# Binding the edge of a β-sheet with a nanobody

An exposed β-strand poses a double chemical problem: its backbone offers hydrogen bonds that demand precise alignment, while its side chains form an uneven surface that a partner must also fit. Our target, a DUF2325 domain-containing protein, presents such a strand beside a short loop and the positively charged end of a helix. All structures and binding outcomes here are computed, not measured.

Target sequence: MSILLLGGMDRLERHYLNEANQRGINLKVFTKPTKEIGRKIGKVDAIVIFTDKVSHSIKHEIISFARAKGIPFFMYHSCGLCTLRKCLDSIKNLKQKGGLA

Starting nanobody: EVQLVESGGGVVQPGGSLRLSCAASGFTFRNNYLYWYRQAAGIERELIASIIGKILTYYADSVKGRFTISRDNSENTMYLQMNSLRAEDTGLYYCVKEVRIRGPGLKFMNLFHWGQGTLVTVSS

The two are predicted to dock like this:
């Protein structure tokens, strides 16, 4: 399972990746403003957006990409590790129940 | 349980027409984002049309001017009228509904409910 994380804190990036790895998730993390994200990420099963760390323009771009590909997306207010853990666990649970199609 | 069932696929000659239907059960189309995707063998799914409400439509460049998406809320059904069909239009056509969910700690999640698909074959 591959997940794109958009936003979050630069200093937590290694920790985000560690949490995903512990769960068998391939996490791609973009904590800095990045244009043309659709060209850089390849195939992903879900998109997570930490909205307080993402510009409106970039958020709109990635939501349009998600809809073009039929990729589920999740938006959270906070960007801490507790939030990421809950997010990753929720996505895994949805995949097991067939809710991510 | 939410279900989407596509119908109307079949074999048709180039230049022909088909009308696909998507019947919903377990929910109503009211206030929903609705989509048609297609998938040819060995290729990623392609968004070909979407409709929000009665008027807000989108079409991929590959089908613009040939395909028309519509909905009938009284029948809880979405349609895709496909005209001037080409061999490139061959594929499995999916009806899809976007669902928005709120929850604790979660601002929103947007999930996609997929039908099983209906096969369209355009062959000479």
């Amino acid at each position: 399972m591959s997940i794109l994380l958009l936003g979050g804190m630069d200093r937590l990036e290694r920790h985000y990746l560690n949490e995903a790895n512990q769960r068998g998730i391939n996490l791609k993390v973009f904590t800095k403003p990045t244009k043309e994200i659709g060209r850089k990420i390849g195939k992903v099963d879900a998109i997570v957006i930490f909205t307080d760390k993402v510009s409106h323009s970039i958020k709109h771009e990635i939501i349009s990409f998600a809809r073009a590909k039929g990729i589920p997306f999740f938006m959270y207010h906070s960007c801490g590790l507790c939030t990421l853990r809950k997010c990753l666990d929720s996505i895994k649970n949805l995949k097991q129940k067939g809710g991510l199609a | 349980e939410v279900q989407l069932v596509e119908s109307g696929g079949g074999v048709v000659q180039p230049g022909g027409s088909l009308r696909l239907s998507c019947a919903a059960s377990g929910f109503t189309f009211r206030n929903n984002y609705l989509y048609w995707y297609r998938q040819a063998a060995g290729i990623e799914r392609e968004l070909i049309a979407s409709i929000i409400g009665k008027i807000l439509t989108y079409y991929a460049d590959s089908v613009k001017g040939r395909f028309t998406i519509s909905r009938d809320n009284s029948e809880n059904t979405m349609y895709l009228q496909m005209n001037s069909l080409r061999a490139e239009d061959t594929g499995l056509y999916y009806c899809v509904k976007e669902v928005r969910i709120r929850g604790p700690g979660l601002k929103f999640m947007n999930l996609f409910h997929w039908g099983q698909g209906t096969l369209v074959t355009v062959s000479s």

Numbering is sequential along each chain, not by an antibody scheme. The binder's CDR3 runs along the target strand, with backbone hydrogen bonds from K107 and F108 to target M75 and from N110 to target F73. Binder E98 and E44 form salt bridges with target R67 and K69, respectively. Each candidate is made from the best design so far, the parent, and compared with it.

## CDR3 along the target strand and loop

The first candidate pairs N110M with L111V, both in CDR3, and is predicted to bind worse. In the parent, N110 pairs with and rests against target F73, while L111 only brushes target P72, F74, G99 and L100. The candidate cannot be placed reliably on the target, so its contacts offer no explanation.

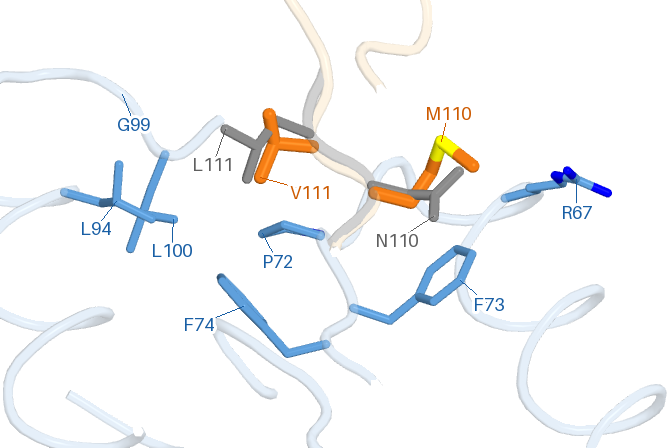
N110M and L111V near target P72, F73 and F74, with old side chains in gray, new ones in orange and target residues in blue. Throughout, dashed lines are the polar contacts of just the one model drawn; the discussion ignores those that don't recur across predictions.

Combining Y33W in CDR1 with G105Y and F112L in CDR3 is strongly disfavored by the calculation. Originally, Y33 lies against target R67, G105 grazes target Y76 and H77, and F112 covers target R67, G70, I71 and P72. No dependable binding geometry emerges. Added bulk at 33 or 105 could be responsible, as could losing the ring at 112.

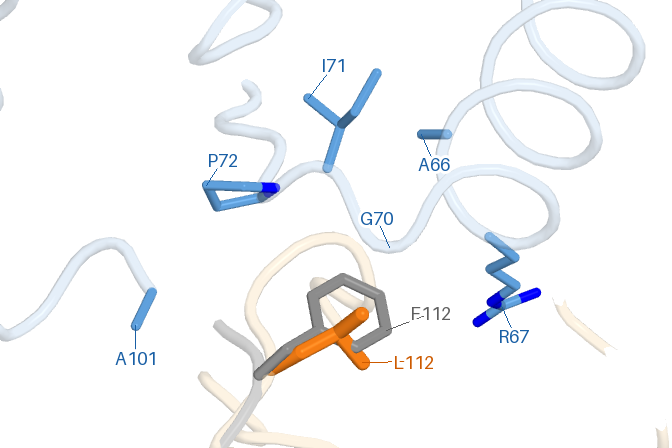
F112L, laid onto the parent's pose, beside target R67, G70, I71 and P72.

K107D with F112M is predicted to bind far worse. The parent's K107 lies along target M75, Y76 and H77, near the like charge of target K59. Aspartate reverses its charge, while methionine replaces the flat ring at 112 with a flexible chain. Placement is again uncertain, but position 112 is now a recurring suspect.

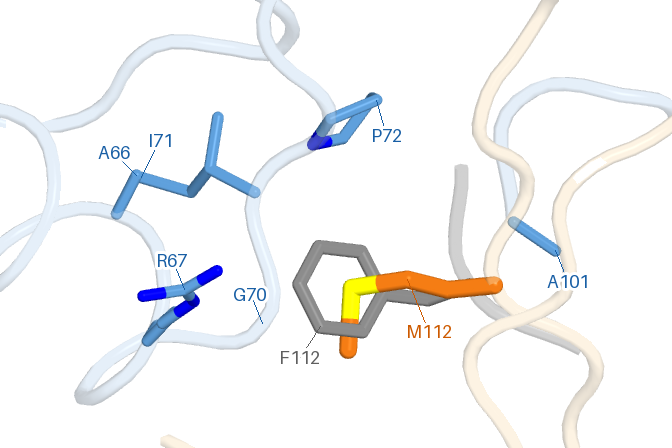
F112M, superimposed on the parent's pose, with target R67, G70, I71 and P72.

N110F alone leaves predicted binding about the same. Phenylalanine keeps the backbone bond and packing with target F73 and also reaches target M75, while binder R100 no longer sits close to the like charge of target R67. These apparent gains bring no clear benefit, and the starting design remains the parent.

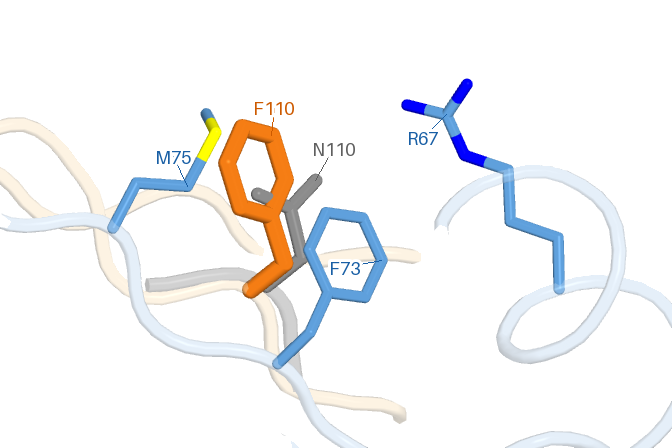
N110F beside target R67, F73 and M75.

At the same position, N110V is favored by the calculation and becomes the parent. Valine makes the same contacts with target F73 as asparagine, and neighboring L111 now packs against target L94. Because valine branches at its β-carbon, it suits an extended backbone. It plausibly steadies the paired strand in a way that asparagine and phenylalanine do not.

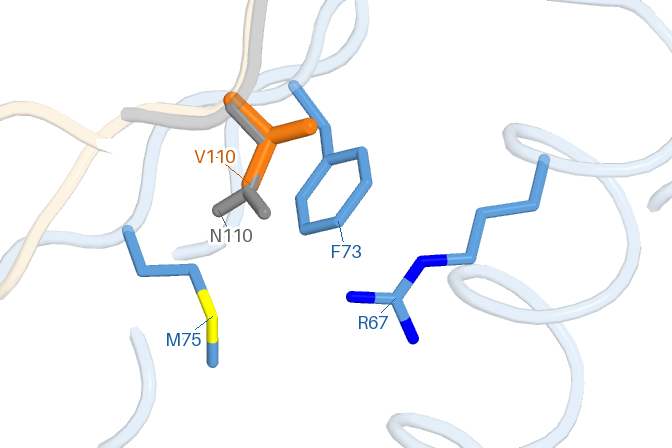
N110V beside target R67, F73 and M75.

K107D, now on its own, makes little difference to the prediction and is not kept. Aspartate retains the backbone bond to target M75, removes the like-charge pairing with target K59 and adds hydrogen bonds to target H77. The cost of taking water away from a carboxylate may offset these gains. This tolerance suggests that F112M drove the earlier loss, although the parent differs.

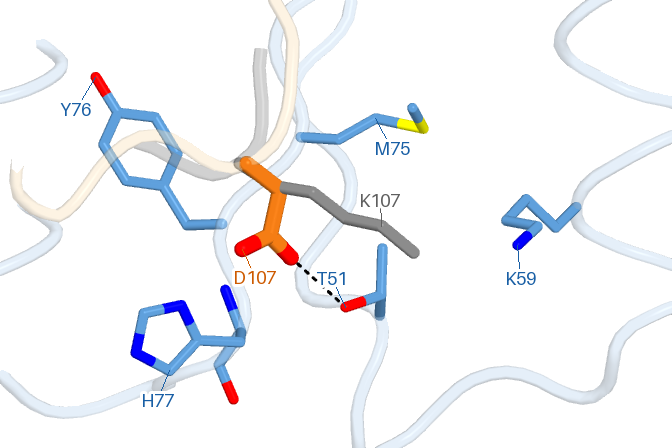
K107D among target K59, M75, Y76 and H77.

The calculation is similarly indifferent to M109I, so methionine stays. Both side chains rest on target F74, and this part of the strand appears to accept either hydrophobic shape.

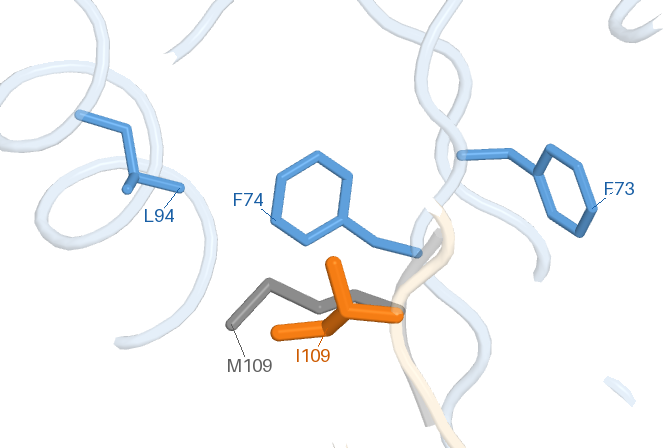
M109I near target F73, F74 and L94.

Together, the CDR3 mutations E98K, F108V and F112Y are predicted to bind about as well as the parent, which is retained. K98 gives up the salt bridge to target R67, while V108 preserves bonding and packing with target M75. Y112 leaves target R67 but still covers the target loop from G70 to P72, suggesting that another aromatic ring can serve. Framework L47 gains packing with target R67 and a backbone bond to target A68, which may mask losses.

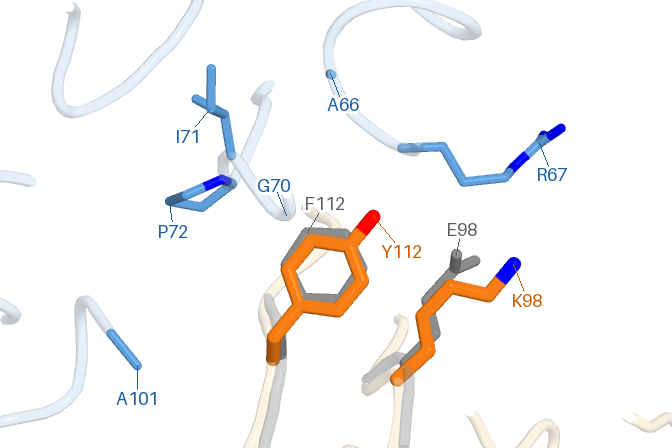
F112Y and E98K around target R67, G70, I71 and P72.

## CDR1 and the CDR3 contact surface

A candidate carrying Y33E, G105V and K107T is disfavored by the calculation. Positions 33 and 105 lose their already faint contacts. T107 touches target Y76 but lacks lysine's backbone bond to target M75 and its packing with target M75 and H77. Weakened strand pairing is a reasonable, unisolated explanation, and a new backbone bond between binder L47 and target A68 does not make up the difference.

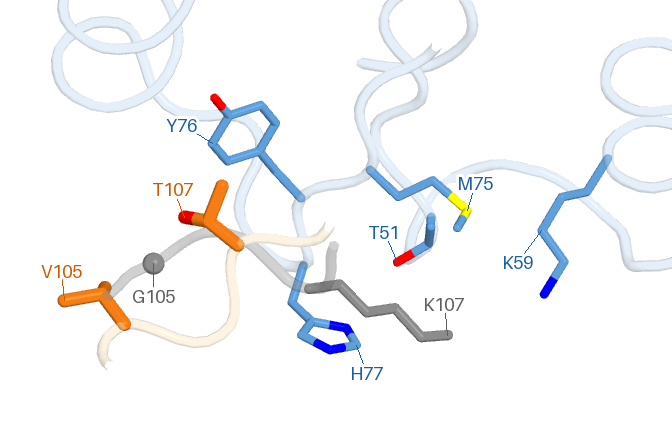
K107T and G105V near target M75, Y76 and H77.

With Y33N alone, predicted binding is essentially unchanged, and the parent stays. Tyrosine and asparagine both merely skim target R67, so the CDR1 ring seems to contribute little. Binder L111 also loses its packing with target L94, at no evident cost.

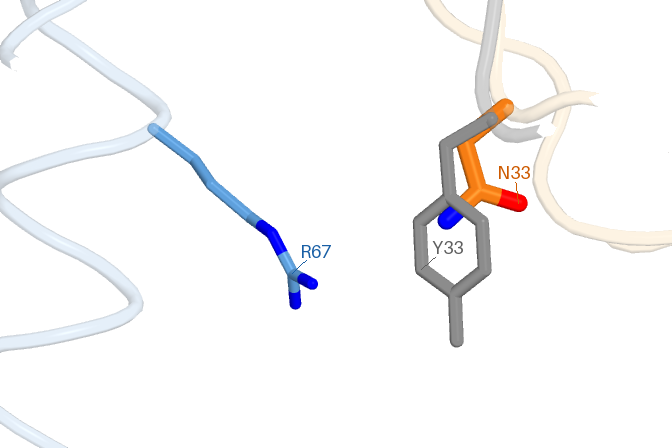
Y33N beside target R67.

L111V plus F112T is predicted to bind much worse. In the parent, L111 sits against target P72 and L94, and F112 spans target R67 and the adjoining loop. With both side chains shortened, no trustworthy arrangement of the complex is found. Loss of hydrophobic cover around target P72 is a likely cause.

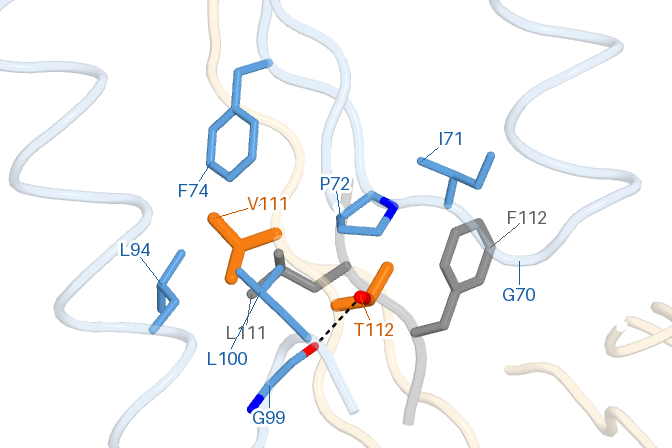
F112T and L111V near target G70, I71, P72 and L94.

The pair K107L and M109A is predicted to bind better, and both mutations are carried forward. L107 keeps the backbone bond to target M75 and lies against target M75, Y76 and H77, without bringing a positive charge near target K59. A109 still touches target F74, which binder L106 now reaches too. Leucine may suit this largely nonpolar patch, or alanine may make room for L106; the candidate cannot separate these effects.

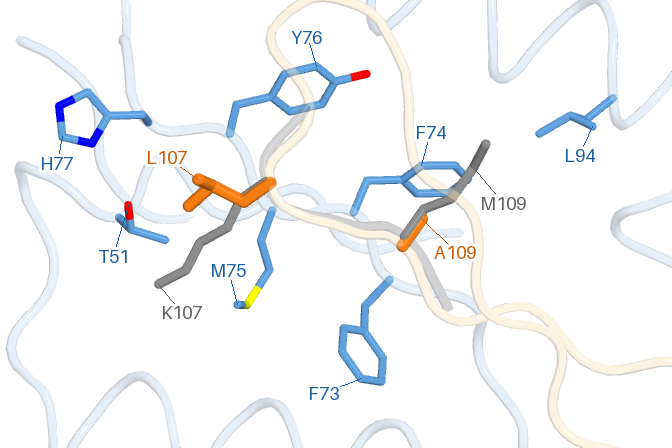
K107L and M109A along target F74, M75, Y76 and H77.

## CDR2 and the residues facing target M75 and Y76

I55G and Y58S in CDR2, joined by F108L in CDR3, are favored by the calculation and give the new parent. Neither CDR2 position holds a lasting target contact before or after. L108 bonds to and packs against target M75 as phenylalanine does, and binder L106 loses its contact with target F74. The contacts do not explain this gain.

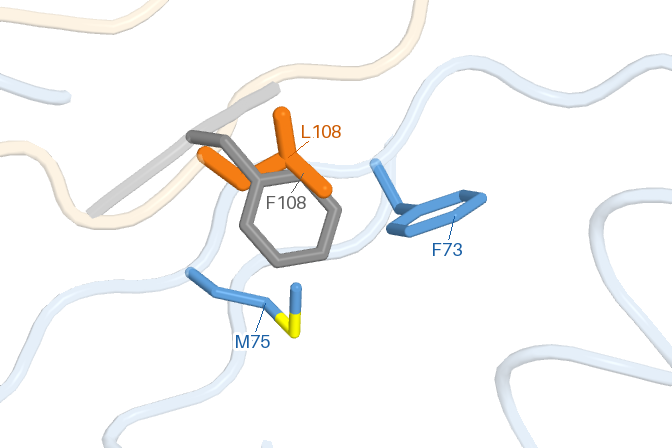
F108L beside target F73 and M75.

E98H with L107S comes out about level in predicted binding and is not adopted. H98 trades the salt bridge for a glancing contact with target R67, and binder F112 also loses its packing there. Of leucine's packing with target T51, M75, Y76 and H77, serine keeps only the last. However, it preserves backbone pairing with target M75 and adds a hydrogen bond to that backbone, while binder L106 regains target F74. These gains may compensate.

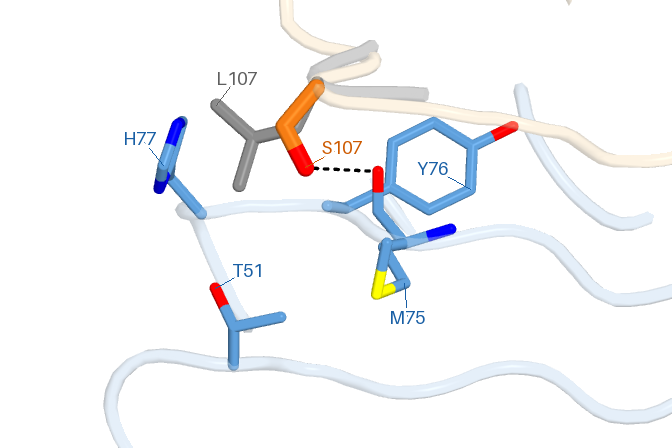
L107S among target T51, M75, Y76 and H77.

The calculation weighs E98Q, G105M and L106F together and disfavors them. Q98 loses the salt bridge to target R67, and F112 loses its packing on that residue. Meanwhile, M105 reaches target K86, and F106 extends beyond target Y76 to target F74 and S90. Since other candidates tolerate similar losses at the arginine, the bulk at 105 or 106 may be the problem, despite the added contacts.

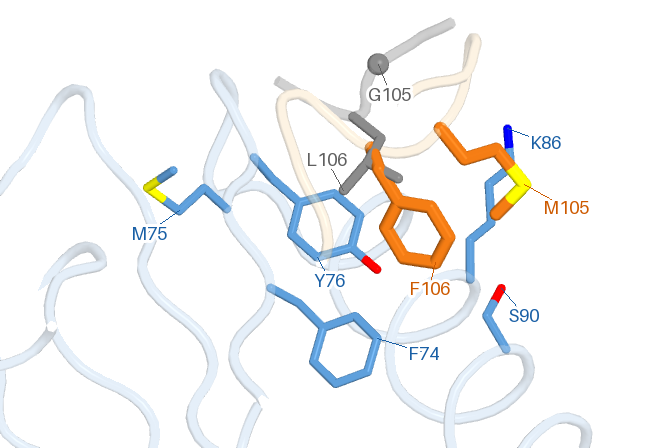
L106F and G105M near target F74, Y76, K86 and S90.

## The paired backbone and the adjoining loop

Y33H, L107V and F112V together are predicted to bind far worse. H33 loses a marginal contact with target R67. V107 no longer reaches target T51 but keeps its backbone bond and its packing along target M75 to H77. The largest change is at 112, where broad cover of the loop gives way to fleeting touches on target G70, G99 and A101. The missing ring is the likeliest cause.

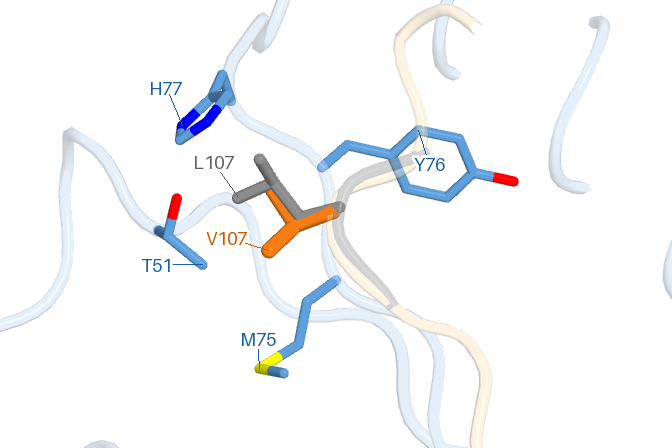
L107V among target T51, M75, Y76 and H77.

R30S in CDR1, combined with L107D and A109P, is heavily disfavored by the calculation. Position 30 has no stable target contact in either form. D107 keeps the bond to target M75 and adds one to the backbone of target H77, but sheds packing with target T51, M75 and Y76. P109 still touches target F74. Aspartate at 107 is tolerated in an earlier parent, so suspicion falls on proline, whose ring restricts the backbone and suits strands poorly.

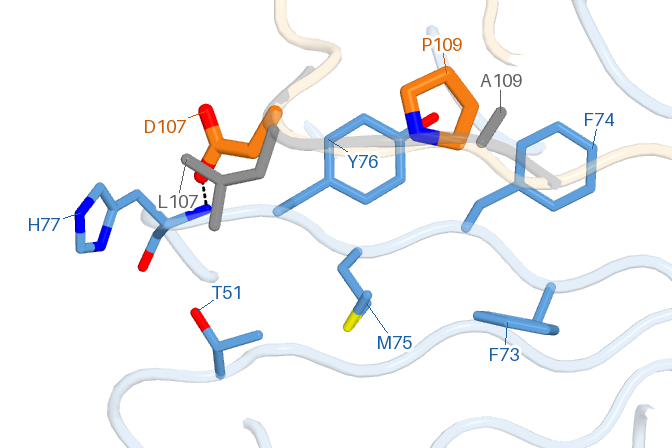
L107D and A109P along target F74, M75, Y76 and H77.

For L106I with L107P, predicted binding is worse. I106 stays against target Y76, and P107 still lies along target M75 to H77, but contact with target T51 and the backbone bond to target M75 disappear. Proline has no amide hydrogen to donate, which plausibly disrupts the pairing. A new backbone bond from binder G105 to target H77 does not rescue the candidate.

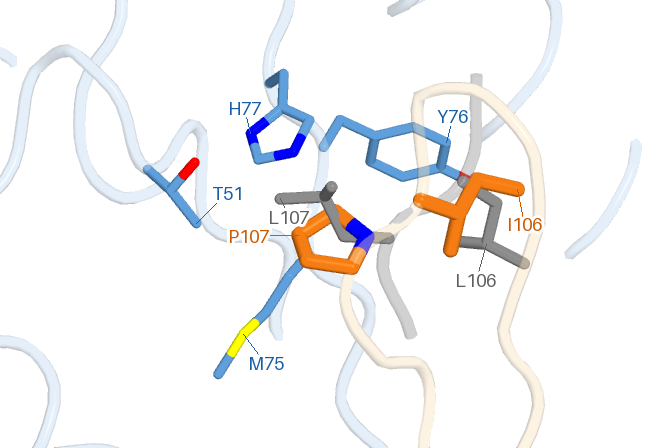
L107P and L106I near target T51, M75, Y76 and H77.

The combination of A109V, L111Q and F112L is strongly disfavored by the calculation. V109 maintains contact with target F74, and Q111 packs against target L94, which the parent's leucine only grazes. L112, however, keeps target G70 while losing target R67, I71 and P72. Hydrophobicity alone seems insufficient here, and a broad, flat side chain probably matters.

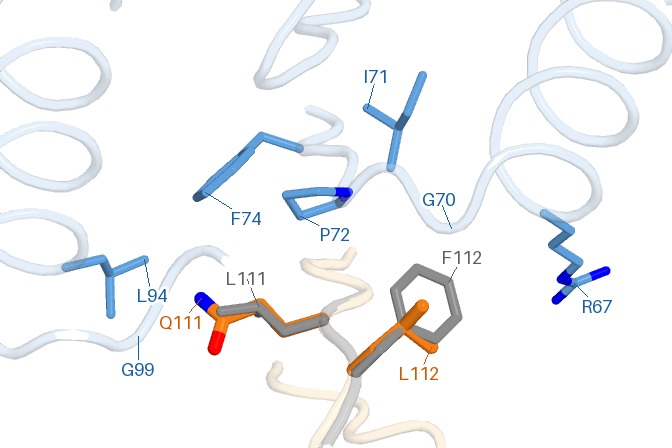
F112L and L111Q around target R67, G70, I71, P72 and L94.

## What the target asks of a binder

The best design carries I55G, Y58S, K107L, F108L, M109A and N110V. It is predicted to bind far better than the starting nanobody, with a confidently modelled interface.

Final sequence: EVQLVESGGGVVQPGGSLRLSCAASGFTFRNNYLYWYRQAAGIERELIASIIGKGLTSYADSVKGRFTISRDNSENTMYLQMNSLRAEDTGLYYCVKEVRIRGPGLLLAVLFHWGQGTLVTVSS

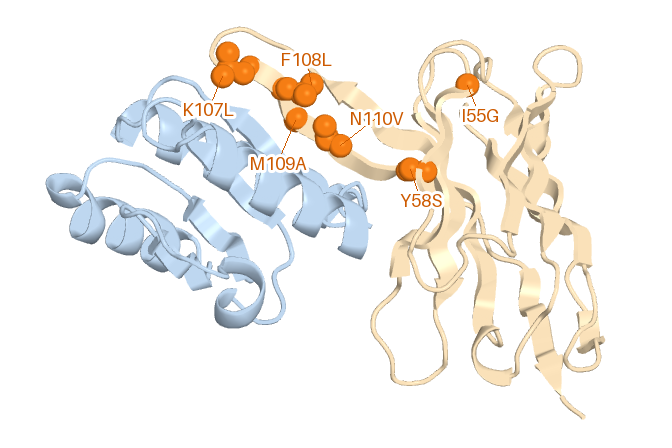
The final complex, with the target in pale blue, the binder in pale orange and side chains that differ from the start as orange spheres.

The predictions favor a CDR3 that extends the target's sheet, pairing binder positions 107 and 108 with target M75 and position 110 with target F73. The preferred combination is aliphatic: leucines at 106 to 108, alanine at 109 and valine at 110. Only the valine's benefit is isolated, and position 107 also accepts some polar residues when backbone pairing survives.

At binder position 112, the predictions favor an aromatic ring over target G70, I71 and P72. Phenylalanine serves and tyrosine appears tolerable, whereas every candidate with a nonaromatic replacement fares far worse, though each carries other mutations too.

Around this core, binder Y35, Y37 and E98 engage target R67, E44 and R45 engage target K69, L47 meets target A68, and W114 meets target A101. Of these, only E98 is varied, and its salt bridge appears dispensable in some combinations. The predictions argue against combinations that shorten L111, add bulk at 105 or 106, put proline in the paired segment or, above all, remove the ring at 112.